An antibody Fv against the enamine deaminase RidA

An aspartate on a loop of the enamine deaminase RidA sits among the starting antibody's polar side chains, hydrogen bonded by both heavy and light chains. All structures and binding effects described here are computed, and none is measured.

The target sequence is MSIKFCNPKNVPMPAAGYSNLAIIPANRRLLVLAGQIGNIMNGDILDGIEAQYHQALDNINSIVLSEGGTFKDVARITIFLTEKPDNALIKKSNKHYFSEQPPAMSWIYVSELFRPDVKVEIEAIAAVN

The starting Fv is VH: EVQLQESGPSLVKPSQTLSLTCSVTGDLSLVLISSWIRKFPGNKLEYMGYIFKSFLSEYHPSLKSRISITRDTSKNQHYLQLSSVTTEDTATYYCANNNLKYWGEGTLVTVSA VL: DIVLTQSPATLSVTPGDSVSLSCRASQSIKQSLHWYQQKSHESPRLLIKYATELESGIPSRFSGSGSGTDFTLSINSVETEDFGMYFCQQNKKNPRTFGGGTKLEIK

Folding the sequences together gives this model.
Amino acid sequence: MSIKFCNPKNVPMPAAGYSNLAIIPANRRLLVLAGQIGNIMNGDILDGIEAQYHQALDNINSIVLSEGGTFKDVARITIFLTEKPDNALIKKSNKHYFSEQPPAMSWIYVSELFRPDVKVEIEAIAAVN
Amino acid sequence: EVQLQESGPSLVKPSQTLSLTCSVTGDLSLVLISSWIRKFPGNKLEYMGYIFKSFLSEYHPSLKSRISITRDTSKNQHYLQLSSVTTEDTATYYCANNNLKYWGEGTLVTVSA
Amino acid sequence: DIVLTQSPATLSVTPGDSVSLSCRASQSIKQSLHWYQQKSHESPRLLIKYATELESGIPSRFSGSGSGTDFTLSINSVETEDFGMYFCQQNKKNPRTFGGGTKLEIK
Repeated sequence: MSIKFCNPKNVPMPAAGYSNLAIIPANRRLLVLAGQIGNIMNGDILDGIEAQYHQALDNINSIVLSEGGTFKDVARITIFLTEKPDNALIKKSNKHYFSEQPPAMSWIYVSELFRPDVKVEIEAIAAVN
Repeated sequence: EVQLQESGPSLVKPSQTLSLTCSVTGDLSLVLISSWIRKFPGNKLEYMGYIFKSFLSEYHPSLKSRISITRDTSKNQHYLQLSSVTTEDTATYYCANNNLKYWGEGTLVTVSA
Repeated sequence: DIVLTQSPATLSVTPGDSVSLSCRASQSIKQSLHWYQQKSHESPRLLIKYATELESGIPSRFSGSGSGTDFTLSINSVETEDFGMYFCQQNKKNPRTFGGGTKLEIK
């Protein structure tokens, strides 16, 4: 009973590499993650928006692994950015972490996050057994 | 604390592949992203690229066709390979972390016939 | 590529003098500008991150200012250990680039 990712026929196809809908089976434990930033274990925030993006996804993956899941169990991510990243590097990171069916997503540019050196924050919702 | 140390040949002939190793000791969590930087004669610094963990590398566009950065986490090492070198690749090569706070000692590589 | 232009190329001073080193970016990099010191036969040492933030362990006589395109590293009362090369580095836009450096030398 894994998460079902689909694009319903009655809505336009996704404009990028996301799923329009993630369906969580009944009786799964819902994991609601705090927004993850591009920090490492000692608290340092990595330099560069793409490095922060890679690290934020890795932090999400680590949290889900701690509860016995994998990135296939991430139903949705919401990505906040303060500037436009290199799209090719973002696609490489997504290819590594996302399964063949990507999560539901929002991609949002904001004027700033809670510190000037924080350029990325990613919220996630996952569901594991 | 973390220590980085470059190793490899100090002399390479034109058209060969330059291969360097960065060995990491101490707190490995500080170098999940590892970078290579080189300093040319005349004090010009160039950021060559990085590797994130063991799977994602990004390179300076001018080097993209001939550079490879890889990592072996079982040995706590990451590697630079630069193919088809010319005398213009003569430089001191450094490995460093993402924030460029922790640097190796640097190793001079001379490319000459 | 974002070009960082450092001036002057060489600055000759006596210990105790206060100095300012300039770095100008070819386009706005907001505050994504870092300063490094490199003494002879040593690796670069991070001094200032994000234009104004003093790195842990760096003496308070070093300070950074600026935003956008014009940045300054200031050394208040130069000490003999401060002589060497100074570089600025940006990471607002790939590729990361460094300035050409300013040599701080004893008069």

Numbering is sequential along each chain and follows no antibody scheme. The aspartate is target D47. Nearby, the heavy chain's CDR-H2 lies against helical target residues, including H54, D58, K92 and H96. The starting Fv is the current lead until a variant beats it.

The first variant combines heavy-chain F52D and S57H with light-chain Y50M. In CDR-H2, F52 rests on target H54 and Q55, and S57 makes a backbone hydrogen bond to target K92. In CDR-L2, Y50 hydrogen bonds to target D47 and lies against D117. Relative to the current lead, predicted binding deteriorates sharply. No reliable pose emerges. Trading a packed ring for a charge and losing the tyrosine hydroxyl are both plausible costs, but they cannot be separated.

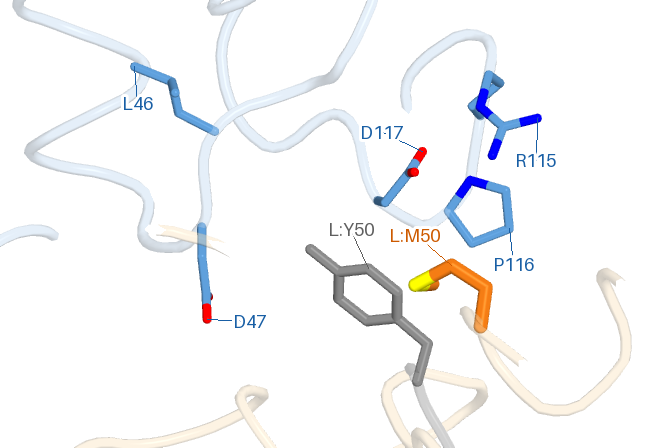
Light-chain Y50M near target D47 and D117, with the old side chain gray, the new one orange and target residues blue. Dashes in these pictures mark polar contacts in a single prediction; the text goes by what most predictions agree on, which may be fewer bonds.

The binder is changed by heavy-chain K53N and light-chain N91T. K53 forms a salt bridge with target D58, while N91, in CDR-L3, hydrogen bonds to the side chain and backbone of target D47. What follows for predicted binding is severe impairment. The complex cannot be placed with confidence. Neutral asparagine cannot keep the salt bridge, which may matter, though neither change is tested alone.

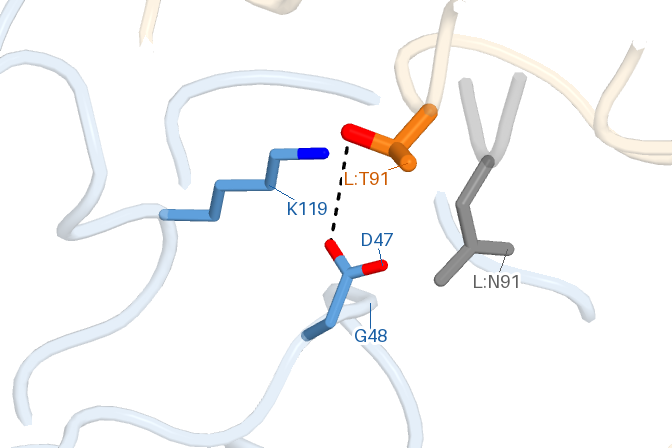
Light-chain N91T with target D47, G48 and K119.

Next come heavy-chain F52I and L56N. F52 covers target H54 and Q55, and L56 nestles against target H54, K92 and S93. This variant should bind far less tightly than the current lead. Its pose is uncertain, but both changes shrink a nonpolar surface, perhaps leaving the helices poorly covered.

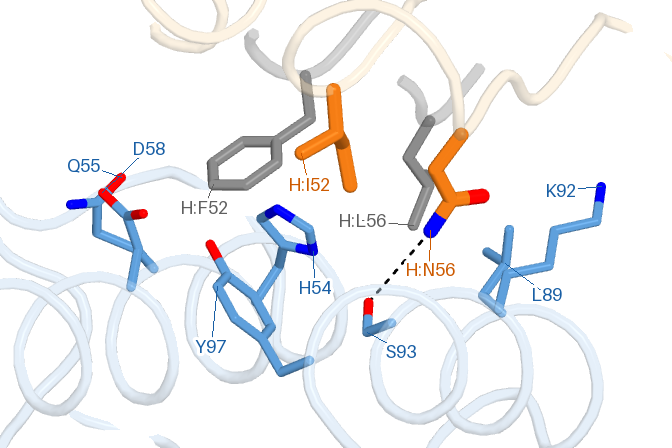
Heavy-chain L56N and F52I with target H54, Q55, K92 and S93.

Heavy-chain L56N, at the leucine touching target H54, K92 and S93, is now paired with light-chain K92R, at a CDR-L3 lysine salt bridged to target E83. The computed binding call is a large loss, again without a trustworthy pose. Since arginine keeps the charge and L56N recurs, suspicion falls on the small polar residue at heavy-chain 56, without proof.

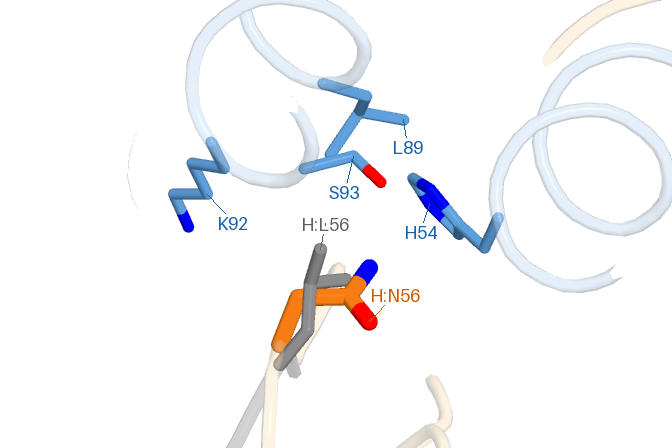
Heavy-chain L56N near target H54, K92 and S93, with the variant laid onto the earlier design's pose.

Heavy-chain I33L and E58A join light-chain N91I. I33, in CDR-H1, contacts target L46 and A51, E58 leans on target L89, and N91 hydrogen bonds to target D47. Predicted binding persists about unchanged. L33 and A58 only graze the target, and I91 touches D47 without hydrogen bonding. New packing by heavy-chain L32 on target I40, and by F52 on target L46 and A51, may compensate. The starting Fv remains the current lead.

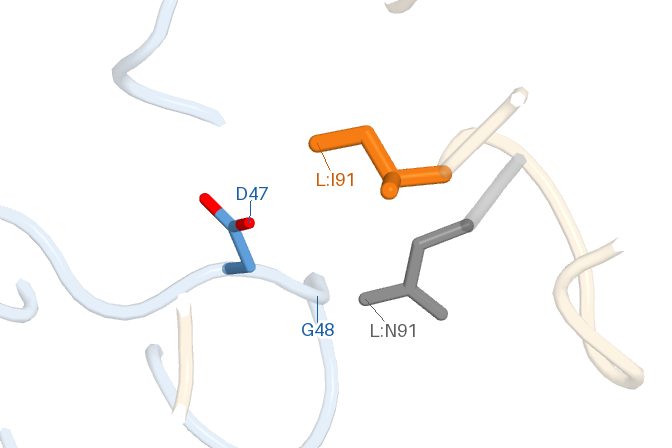
Light-chain N91I with target D47 and G48.

Light-chain S32D changes a CDR-L1 serine that hydrogen bonds to target K119. What follows in the prediction is enhanced binding. The aspartate forms a salt bridge with K119, which apparently outweighs its closeness to acidic target E83 and the loss of hydrogen bonds from light-chain Y50 and N91 to the target D47 side chain. This variant becomes the current lead.

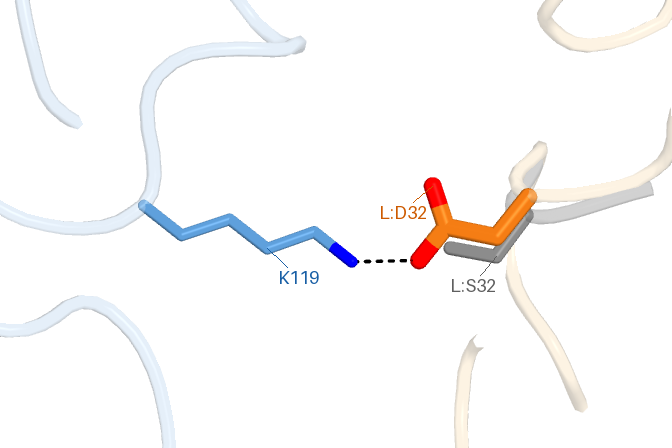
Light-chain S32D with target K119.

Heavy-chain S54D alters a CDR-H2 serine with no steady hold on the target. The variant should bind less tightly than the current lead. The aspartate finds no partner either. Elsewhere, heavy-chain E58 loses a salt bridge to target K92 and nears D86, while light-chain E53 nears target D117. Extra negative charge may suit this acidic site poorly, but no direct contact explains the result.

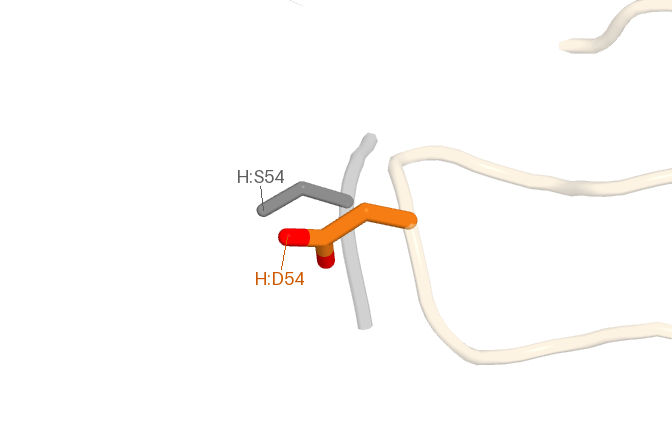
Heavy-chain S54D, with no target residue close enough to be drawn.

Heavy-chain F55G removes a CDR-H2 ring lying on target H96 and Y97. The predicted binding call is a loss. Glycine makes no lasting contact, and heavy-chain K53 loses its salt bridge to target D58. The ring probably both covers the aromatic patch and steadies the loop.

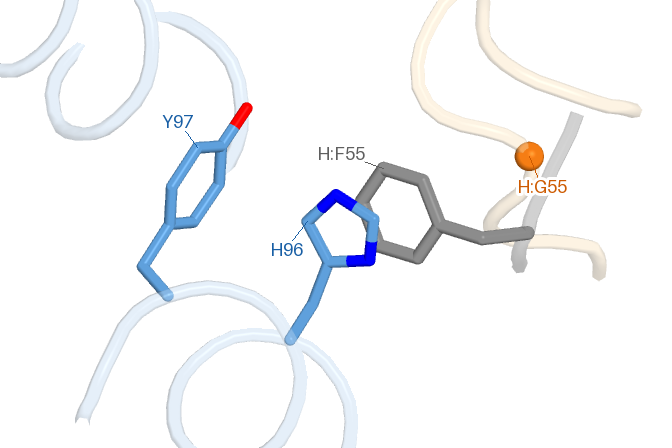
Heavy-chain F55G with target H96 and Y97.

Heavy-chain L32N and L56F come together. L32, in CDR-H1, only brushes target I40 and Q55, while L56 sits against target H54, K92 and S93. Relative to the current lead, modelled binding improves. N32 packs against I40 and hydrogen bonds to Q55, and F56 keeps the leucine's contacts while reaching target H96. A matched amide and a broader nonpolar face could each help. Both changes pass into the current lead.

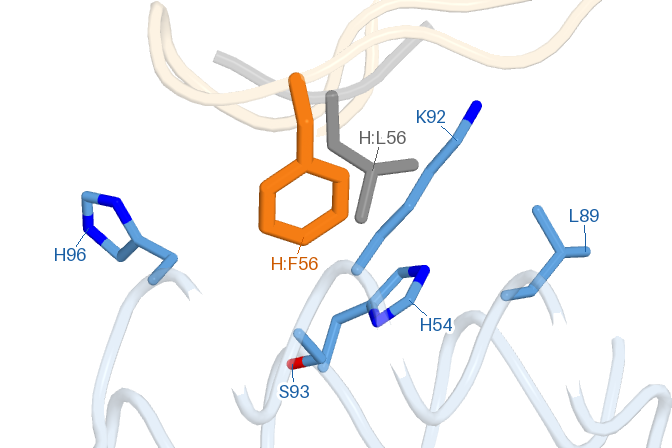
Heavy-chain L56F with target H54, K92, S93 and H96.

The light chain is changed by D32N, Y50D and R96S. D32 pairs with target K119, Y50 rests on target D117, and R96, in CDR-L3, forms a salt bridge with target D47. What follows is no net effect on predicted binding. Both salt bridges vanish, and D50 sits near the like charge of D47. Relief of repulsion from target E83 and a new salt bridge between heavy-chain K101 and target D44 may offset this. The current lead stays.

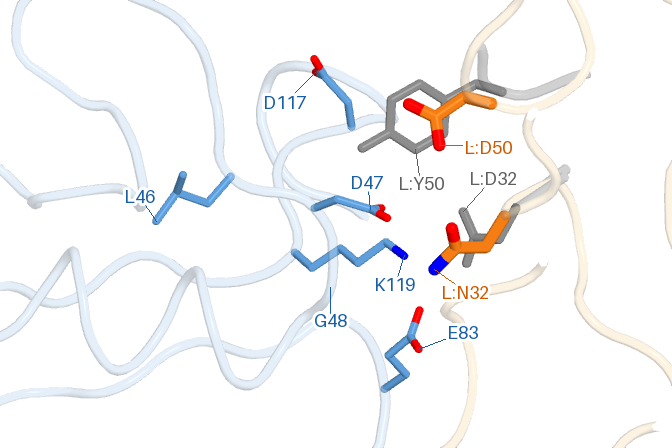
Light-chain Y50D and D32N with target D47, E83, D117 and K119.

Heavy-chain L30I accompanies light-chain N94W and R96P. L30, in CDR-H1, touches target N42. N94, in CDR-L3, skims target E50, D86 and L89, and R96 pairs with target D47. This variant should bind more tightly than the current lead. I30 adds contact with target M41, W94 settles on L89, and P96 has no steady contact. Added nonpolar packing plausibly outweighs the lost salt bridge, though no change can claim the credit alone. The variant becomes the current lead.

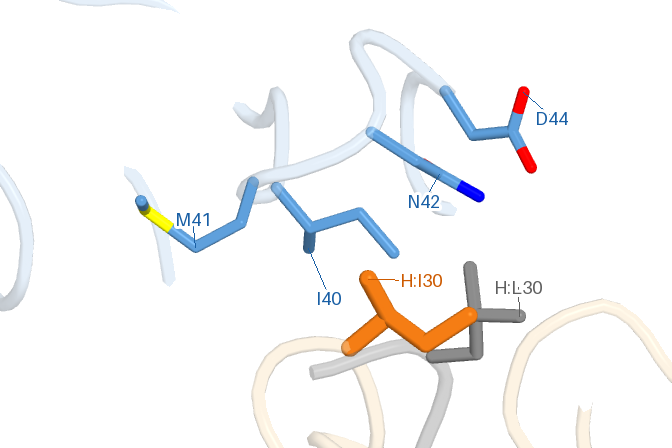
Heavy-chain L30I with target I40, M41, N42 and D44.

Heavy-chain I30Y replaces the isoleucine lying against target M41 and N42. The computed binding call is essentially no change. Tyrosine touches the same residues, suggesting that this spot accepts extra bulk without rewarding it. The current lead keeps I30.

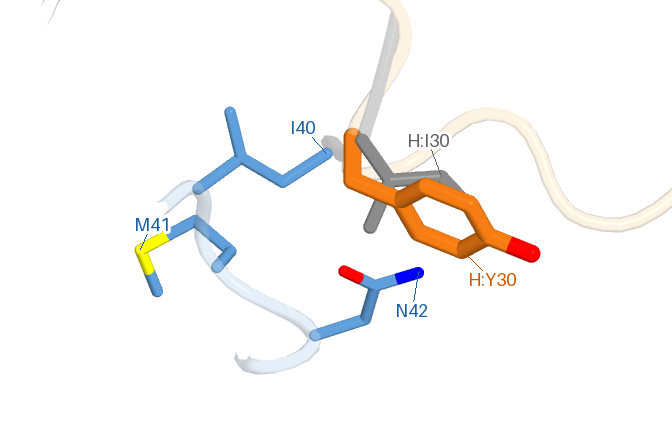
Heavy-chain I30Y with target I40, M41 and N42.

Heavy-chain F55G is tried on the newer lead, where F55 still covers target H96 and Y97. Predicted binding deteriorates. Glycine scarcely reaches H96, and heavy-chain Y50 loses its hydrogen bond to target H54. Although the neighboring F56 now touches H96, it apparently cannot stand in for F55.

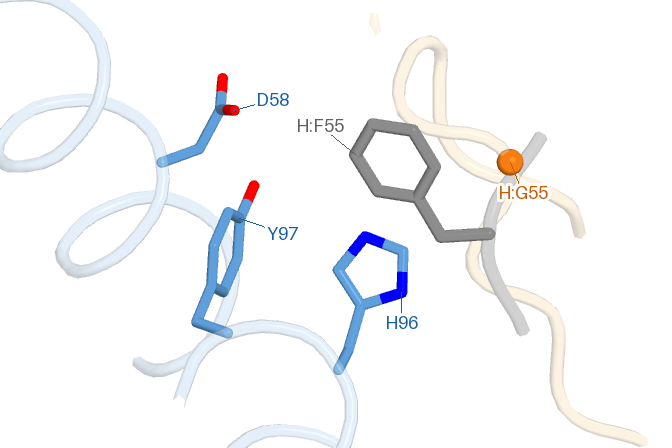
Heavy-chain F55G with target D58, H96 and Y97.

Heavy-chain Y50F removes the hydroxyl from a CDR-H2 tyrosine that packs against and hydrogen bonds to target H54. No net effect on binding is predicted. The ring now contacts target L89 instead, so the hydrogen bond seems dispensable when packing replaces it. The current lead keeps Y50.

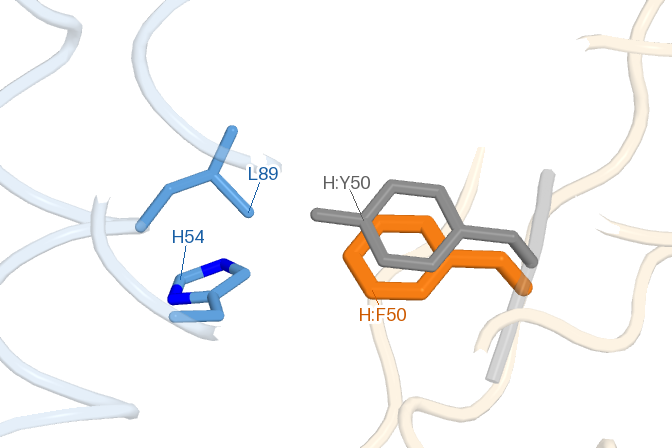
Heavy-chain Y50F with target H54 and L89.

The best design carries heavy-chain L30I, L32N and L56F with light-chain S32D, N94W and R96P. It has a confidently modelled interface and is predicted to bind far better than the starting Fv.

Its sequence is VH: EVQLQESGPSLVKPSQTLSLTCSVTGDLSIVNISSWIRKFPGNKLEYMGYIFKSFFSEYHPSLKSRISITRDTSKNQHYLQLSSVTTEDTATYYCANNNLKYWGEGTLVTVSA VL: DIVLTQSPATLSVTPGDSVSLSCRASQSIKQDLHWYQQKSHESPRLLIKYATELESGIPSRFSGSGSGTDFTLSINSVETEDFGMYFCQQNKKWPPTFGGGTKLEIK

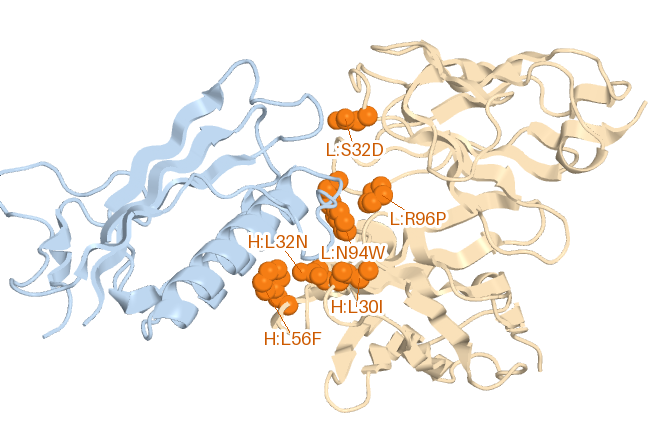
The final complex, with the target pale blue, the binder pale orange and side chains that differ from the start as orange spheres.

The predictions favor an aromatic CDR-H2 across the target's helices: heavy-chain F55 on H96 and Y97, F52 on H54 and Q55, and F56 between H54 and K92. They also favor an acid at light-chain 32 facing target K119. Less certainly, because these were changed only in combination, they favor a base at heavy-chain 53 for target D58, an amide at heavy-chain 32 for target Q55, and a large ring at light-chain 94 for target L89.

Target D47 stays hydrogen bonded by heavy-chain N99 and light-chain H34, Y50 and N91, though its salt bridge with light-chain 96 appears expendable. Heavy-chain 30 accepts isoleucine or tyrosine, and heavy-chain 50 tyrosine or phenylalanine. The predictions argue against glycine at heavy-chain 55, an unpartnered acid at heavy-chain 54 and, more tentatively, smaller or polar side chains at heavy-chain 52 and 56.